The target is the Defective in cullin neddylation protein from Endopterygota.

Target sequence: MHTGPDGMEKFCDDIGVEPENVVMLVLAYKMGATQMGFFSRCEWLKGLTELECDSAAKMQSKLEYLKSILNDPNVFKSIYRYAYDFAKDSDQRSMDINTAKAMLQLLLGKHWPLYPHFAQFLDQSKYKVINKDQWCNILEFSRTINNELTNYDIDGAWPVMLDEFVEWLRLQRTCTSSTILS

Starting binder: SSFLYEFMEKRKNSFRRLAERDIDKALFKVSYKILGSIFYNLAEATGSPELRRLYDELVEIFEEWMRRN

In silico complex, binder last:
């Protein structure tokens, strides 16, 4: 018997940018975070292992629950902030730029229309690391600044990196829009 | 335990397929860090030799990928 015609196309091997990968980050966070909500790591892990004894339906239900709580902006912000410390090497003060791009793709890549431009900006920039203040402001930027950048306040409290991104993007768009239809 | 085994095996197989694609190196390393943490903690919490084997296989996939990249 052959695999179905959609078998390879339906696999969850679309990787690093799928909602399932964000859920896996939350799962890793719950397993490692003994202080969050005062749950012990052992109790959380025991709950998962006991779920295995019950049914696949209960495991799927826990995964669906994790997906649903990511729709709450405050929960997502907490996970986003945790992700910095999770992904950063413990011996470094700041997150390596390539690690930051990968984490931003995972966390924001699907839902932030400007993410591809921001990734391109970082590639062309001289930034080698992202500090936690920059990291947190990227989320705020992604949630509050429109795609046309019309509500970006240069005199606001944005980090210099985001001022530079906005200037860079505006120049990119000006050069593109000044291309003459010959 | 068979459900945990299937859960981990599916993600290990997806990770192997990712290793065979042209994927950004940092993205692959981040994916490994996430899956490795999950696999390790499940294997340790259960004490299951079968789950430990899946973790070891995940590590082997990553190490082989690192040698090529």

All structures and effects described here are computed predictions of the binding interface, not measurements.

With the starting binder as the baseline, what do mutations R17K and I34K do together?

Prediction: They are predicted to weaken binding greatly, and the binder cannot be placed reliably. Binder R17, in helix 1, had no stable target contact, whereas I34, in helix 2, lay against target M24, L25 and F86. A charge in that hydrophobic patch is the likelier cause, though neither mutation is tested alone.

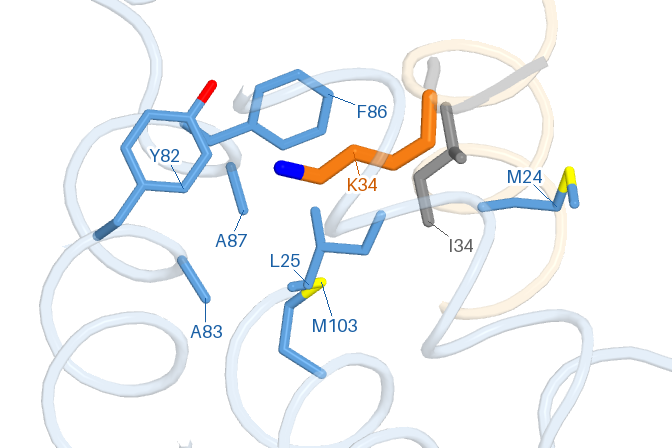
I34K laid onto the baseline pose near target M24, L25 and F86, with the old side chain gray, the new one orange and target residues blue. These views use one predicted model apiece and draw its polar contacts as dashes; the discussion ignores those that don't recur across predictions.

How does the binder respond to R17Y with K33E?

Prediction: The predicted effect is negative. Binder position 17 still makes no lasting contact. In helix 2, E33 keeps the packing on target F86 but loses the lysine's hydrogen bond to the target A87 backbone. It also brings a negative charge near target D89, so repulsion may contribute.

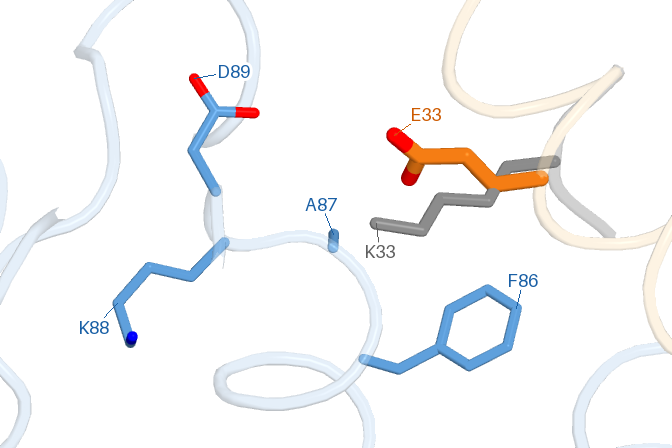
K33E beside target F86, A87 and D89.

What happens with S31I and S37F, both in binder helix 2?

Prediction: The pair is predicted to boost binding and enters the baseline. Binder S31 had no consistent partner, while I31 rests on target N21. Binder F37 extends the serine's contact with target F86 to A28 and M31. Added nonpolar contact plausibly helps, but this design cannot divide the credit.

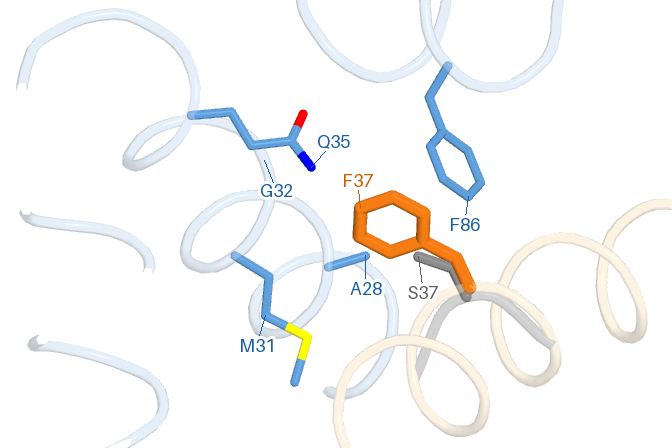
S37F with target A28, M31 and F86.

What follows from combining R21S and V30Y?

Prediction: Together they are predicted to diminish binding. Binder R21, in a loop, only grazed target I15, and serine loses that contact. In helix 2, V30 met target M103, while Y30 also reaches F86, A87 and L106. Binder F3 meanwhile leaves target E52. The bulky ring may shift the fit, but either mutation could be responsible.

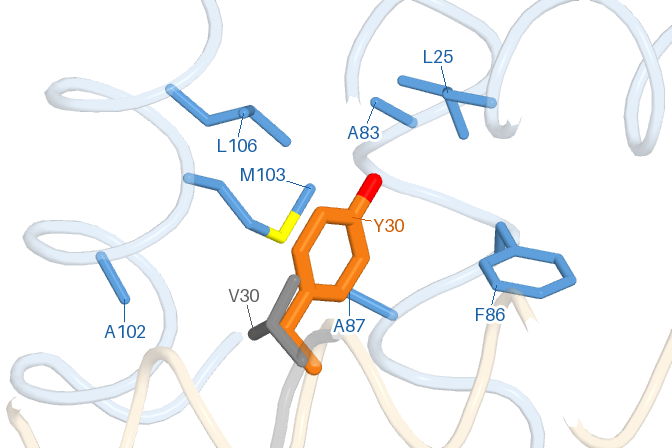
V30Y among target F86, A87, M103 and L106.

What does K33L do?

Prediction: It is predicted to weaken binding. In this baseline, binder K33 hydrogen-bonds to the backbone of target F86 and A87 and forms a salt bridge with D89. Leucine keeps only the packing on F86. Since glutamate also lacks the amino group, both designs suggest that this site favors a positively charged hydrogen-bond donor.

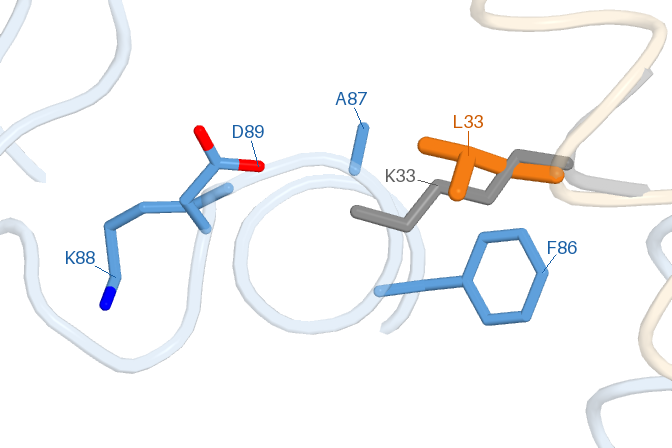
K33L next to target F86, A87 and D89.

How does L27K, in binder helix 2, fare?

Prediction: Its predicted effect is positive, and K27 joins the baseline. Leucine sat against target A102, while lysine only brushes target E20, A102 and Q105. Binder R11 gives up its salt bridge to target E20, but R11 and S14 gain hydrogen bonds to the backbone of target I15 and V17, respectively. The benefit may be indirect, as lysine's own contacts explain little.

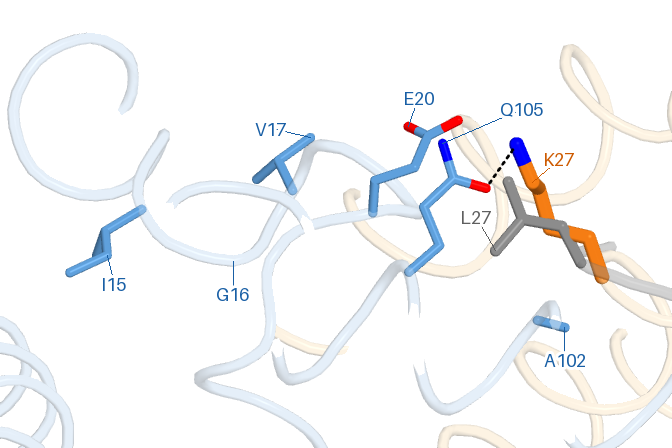
L27K near target E20, A102 and Q105.

What is the effect of F7S together with L35I?

Prediction: This design is predicted to diminish binding. Binder F7, in helix 1, lay on target M24 and M59, whereas serine scarcely reaches M59. In helix 2, I35 loses the leucine's contact with target M24. The backbone hydrogen bonds just gained also disappear. Both mutations uncover hydrophobic surface, a likely cost that cannot be assigned to one alone.

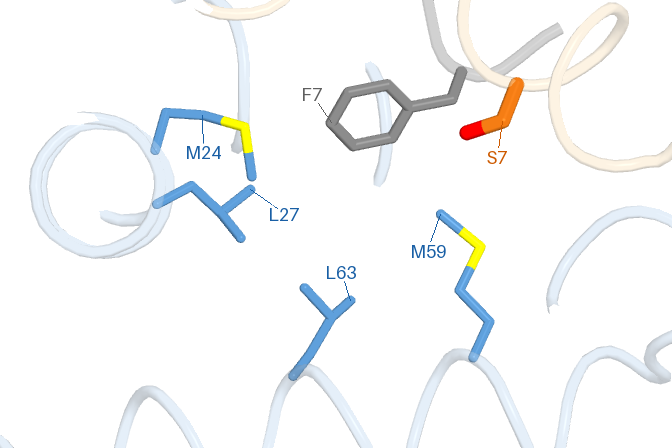
F7S with target M24 and M59.

What happens when F37S restores the binder's original serine?

Prediction: Predicted binding is essentially unchanged, and the baseline keeps F37. The ring covered target A28, M31, G32 and F86, while serine touches only F86. Those extra contacts appear dispensable here, which suggests that S31I mattered more in the earlier pair.

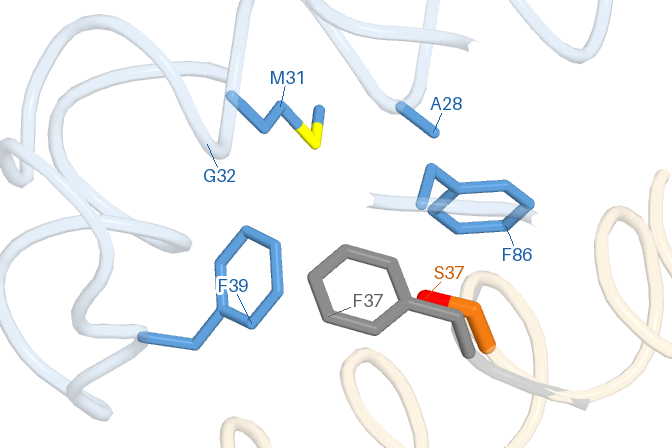
F37S beside target A28, M31, G32 and F86.

What does F3V do near the start of binder helix 1?

Prediction: It is predicted to strengthen binding and is carried forward. Phenylalanine contacted target A56 and M59, and valine contacts S55 and M59. Binder S1 now packs against target E52 and hydrogen-bonds to it through its own backbone, although some contacts further along helix 1 are lost. The compact side chain may let this end of the binder settle closer.

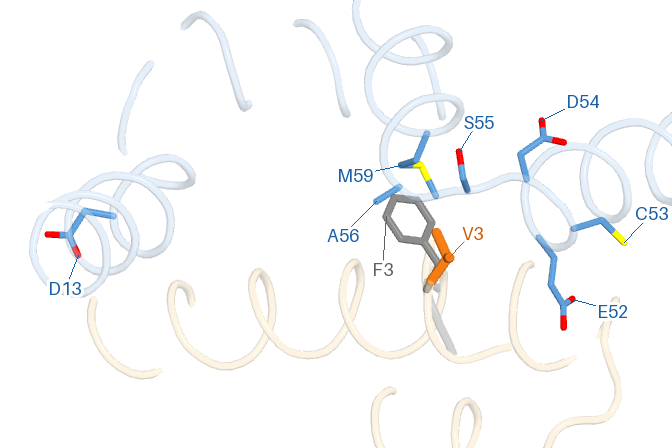
F3V near target E52, S55, A56 and M59.

How does the binder fare with F37V?

Prediction: The predicted effect is negative. Binder V37 retains target A28 and F86 but loses M31 and G32. Lost contact alone is a poor explanation, because serine lost more without a clear penalty. Valine's branching close to the backbone may suit this helix less well, though the baseline has also changed since the serine design.

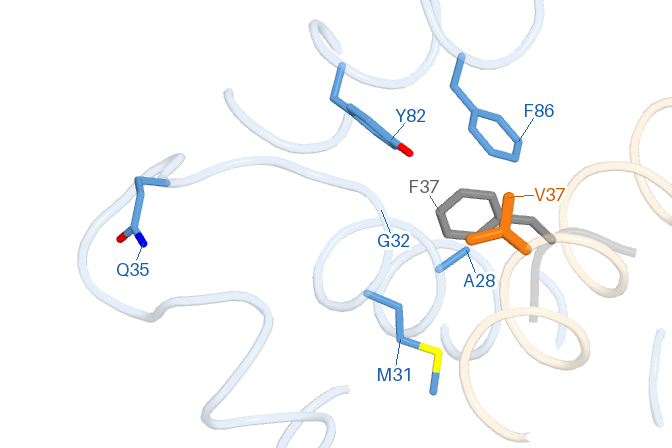
F37V with target A28, M31, G32 and F86.

What comes of I31H?

Prediction: Histidine is predicted to weaken binding. Like isoleucine, binder H31 touches target I15 and N21, so its partners do not explain the difference. A flat, polar ring may fit there less well than an aliphatic side chain. Further away, binder S1 loses its hold on target E52.

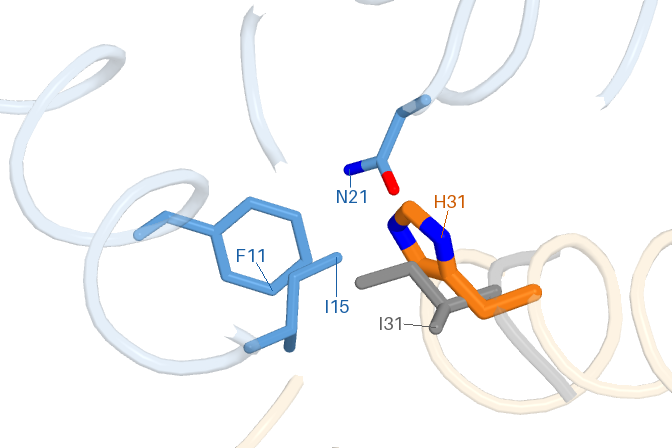
I31H beside target I15 and N21.

What do K10M and I31Y do in combination?

Prediction: They are predicted to diminish binding, and the pose shifts. Binder K10, in helix 1, had no regular partner, while M10 reaches target M8, E9 and C12. Binder position 31 trades target I15 and N21 for P19 and E20, and binder S1 and L4 lose contacts with target E52. A ring at position 31 may again fit poorly, but the two mutations are not separated.

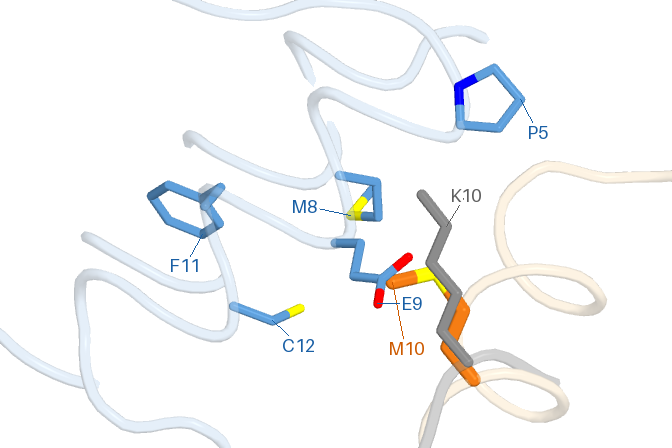
K10M near target M8, E9 and C12.

How does V3L compare with the baseline?

Prediction: Its predicted effect is negative. Binder L3 keeps target S55 but exchanges M59 for A56, and binder S1 detaches from target E52. Phenylalanine also touched A56 without S1 engaging E52, so both larger residues may hold this end away from the target.

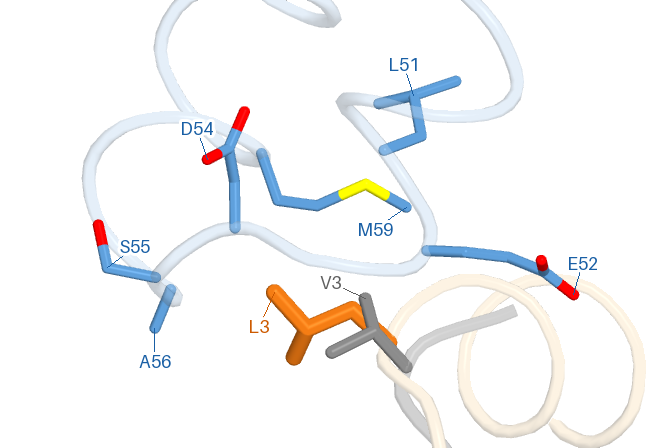
V3L with target E52, S55, A56 and M59.

What happens with R11Q in binder helix 1?

Prediction: The predicted effect is about neutral, and R11 stays. In this baseline, arginine rests on target I15 and forms a salt bridge with E20. Glutamine instead hydrogen-bonds to the target V17 backbone and packs on M24. These contacts may compensate, so the salt bridge appears replaceable.

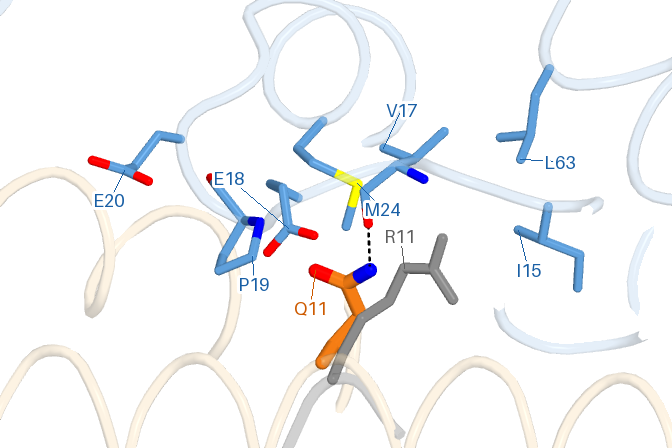
R11Q among target I15, V17, E20 and M24.

And what happens with R11K?

Prediction: Lysine is predicted to weaken binding. Binder K11 loses target I15 and E20, hydrogen-bonds to the target G16 backbone, and touches G16, V17 and M24. Glutamine also gave up the salt bridge, so that loss alone cannot explain the result. The contacts leave the cause unclear, but a positive charge seems insufficient.

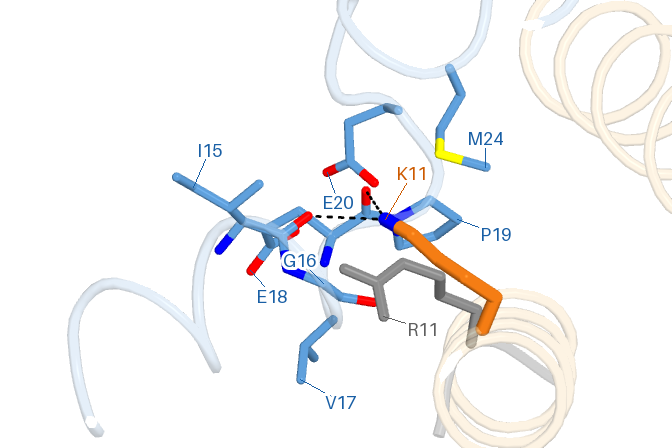
R11K near target G16, V17, E20 and M24.

What does K27L, a return to the starting residue, do?

Prediction: It is predicted to diminish binding, in agreement with the forward mutation. Binder K27 only skims target G16 and A102, while leucine packs against A102. However, binder R11 and L35 both lose target I15. Lysine may favor a better overall placement despite making little contact itself.

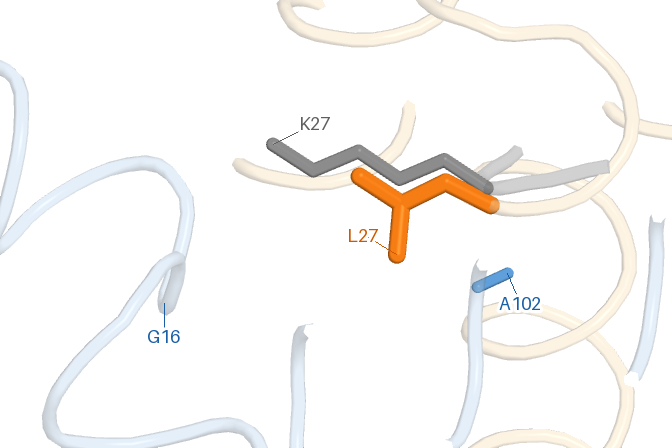
K27L beside target G16 and A102.

What is the effect of S1M at the binder's N-terminus?

Prediction: Predicted binding stays about level, and the baseline keeps serine. Both residues pack on target E52 and hydrogen-bond to it through their backbone, and methionine adds a backbone-to-backbone bond. Because these bonds use the binder's main chain, the side chain may matter little.

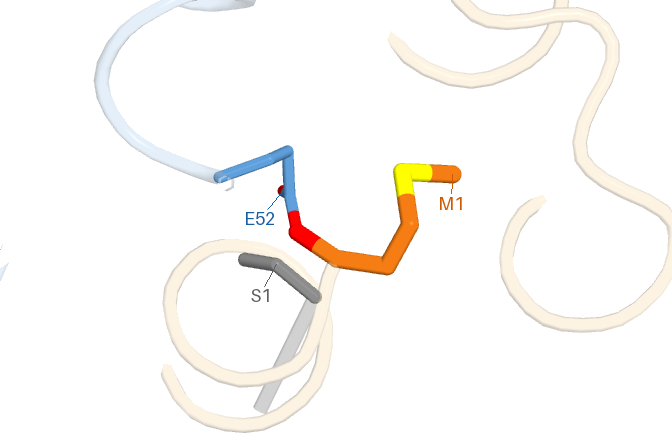
S1M next to target E52.

The best design overall carries F3V, L27K, S31I and S37F, and is predicted to bind far more strongly than the starting binder, with a confidently modelled interface.

Final binder: SSVLYEFMEKRKNSFRRLAERDIDKAKFKVIYKILGFIFYNLAEATGSPELRRLYDELVEIFEEWMRRN

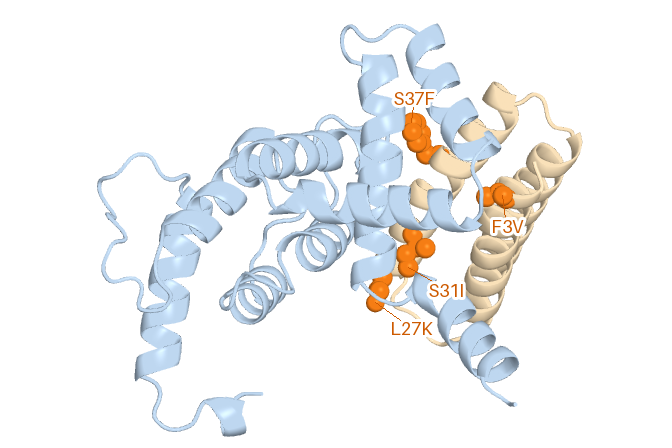
The final complex, with the target pale blue, the binder pale orange and side chains that differ from the start as orange spheres.

For this target, the predictions favor a hydrophobic core supplied by both binder helices. Binder F7 covers target M24, L27, M59 and L63, while binder I34, L35, I38 and L42 together cover target M24 and nearby nonpolar residues, including L25, M31 and F86. Designs that put a charge at binder position 34 or shrink position 7 fare worse, although each includes a second mutation.

Around that core, the predictions favor compact valine at binder position 3, isoleucine at 31 against target I15 and N21, and lysine at 33 facing the target backbone and D89. Lysine also outperforms leucine at binder position 27, apparently indirectly. There is more freedom at binder position 37 (phenylalanine or serine), 11 (arginine or glutamine) and 1 (serine or methionine).

They disfavor larger residues at binder position 3, rings at 31, leucine or glutamate at 33, valine at 37, lysine at 11 and possibly tyrosine at 30. Extra contacts alone do not ensure stronger predicted binding, so each mutation is best judged by its effect on the whole interface.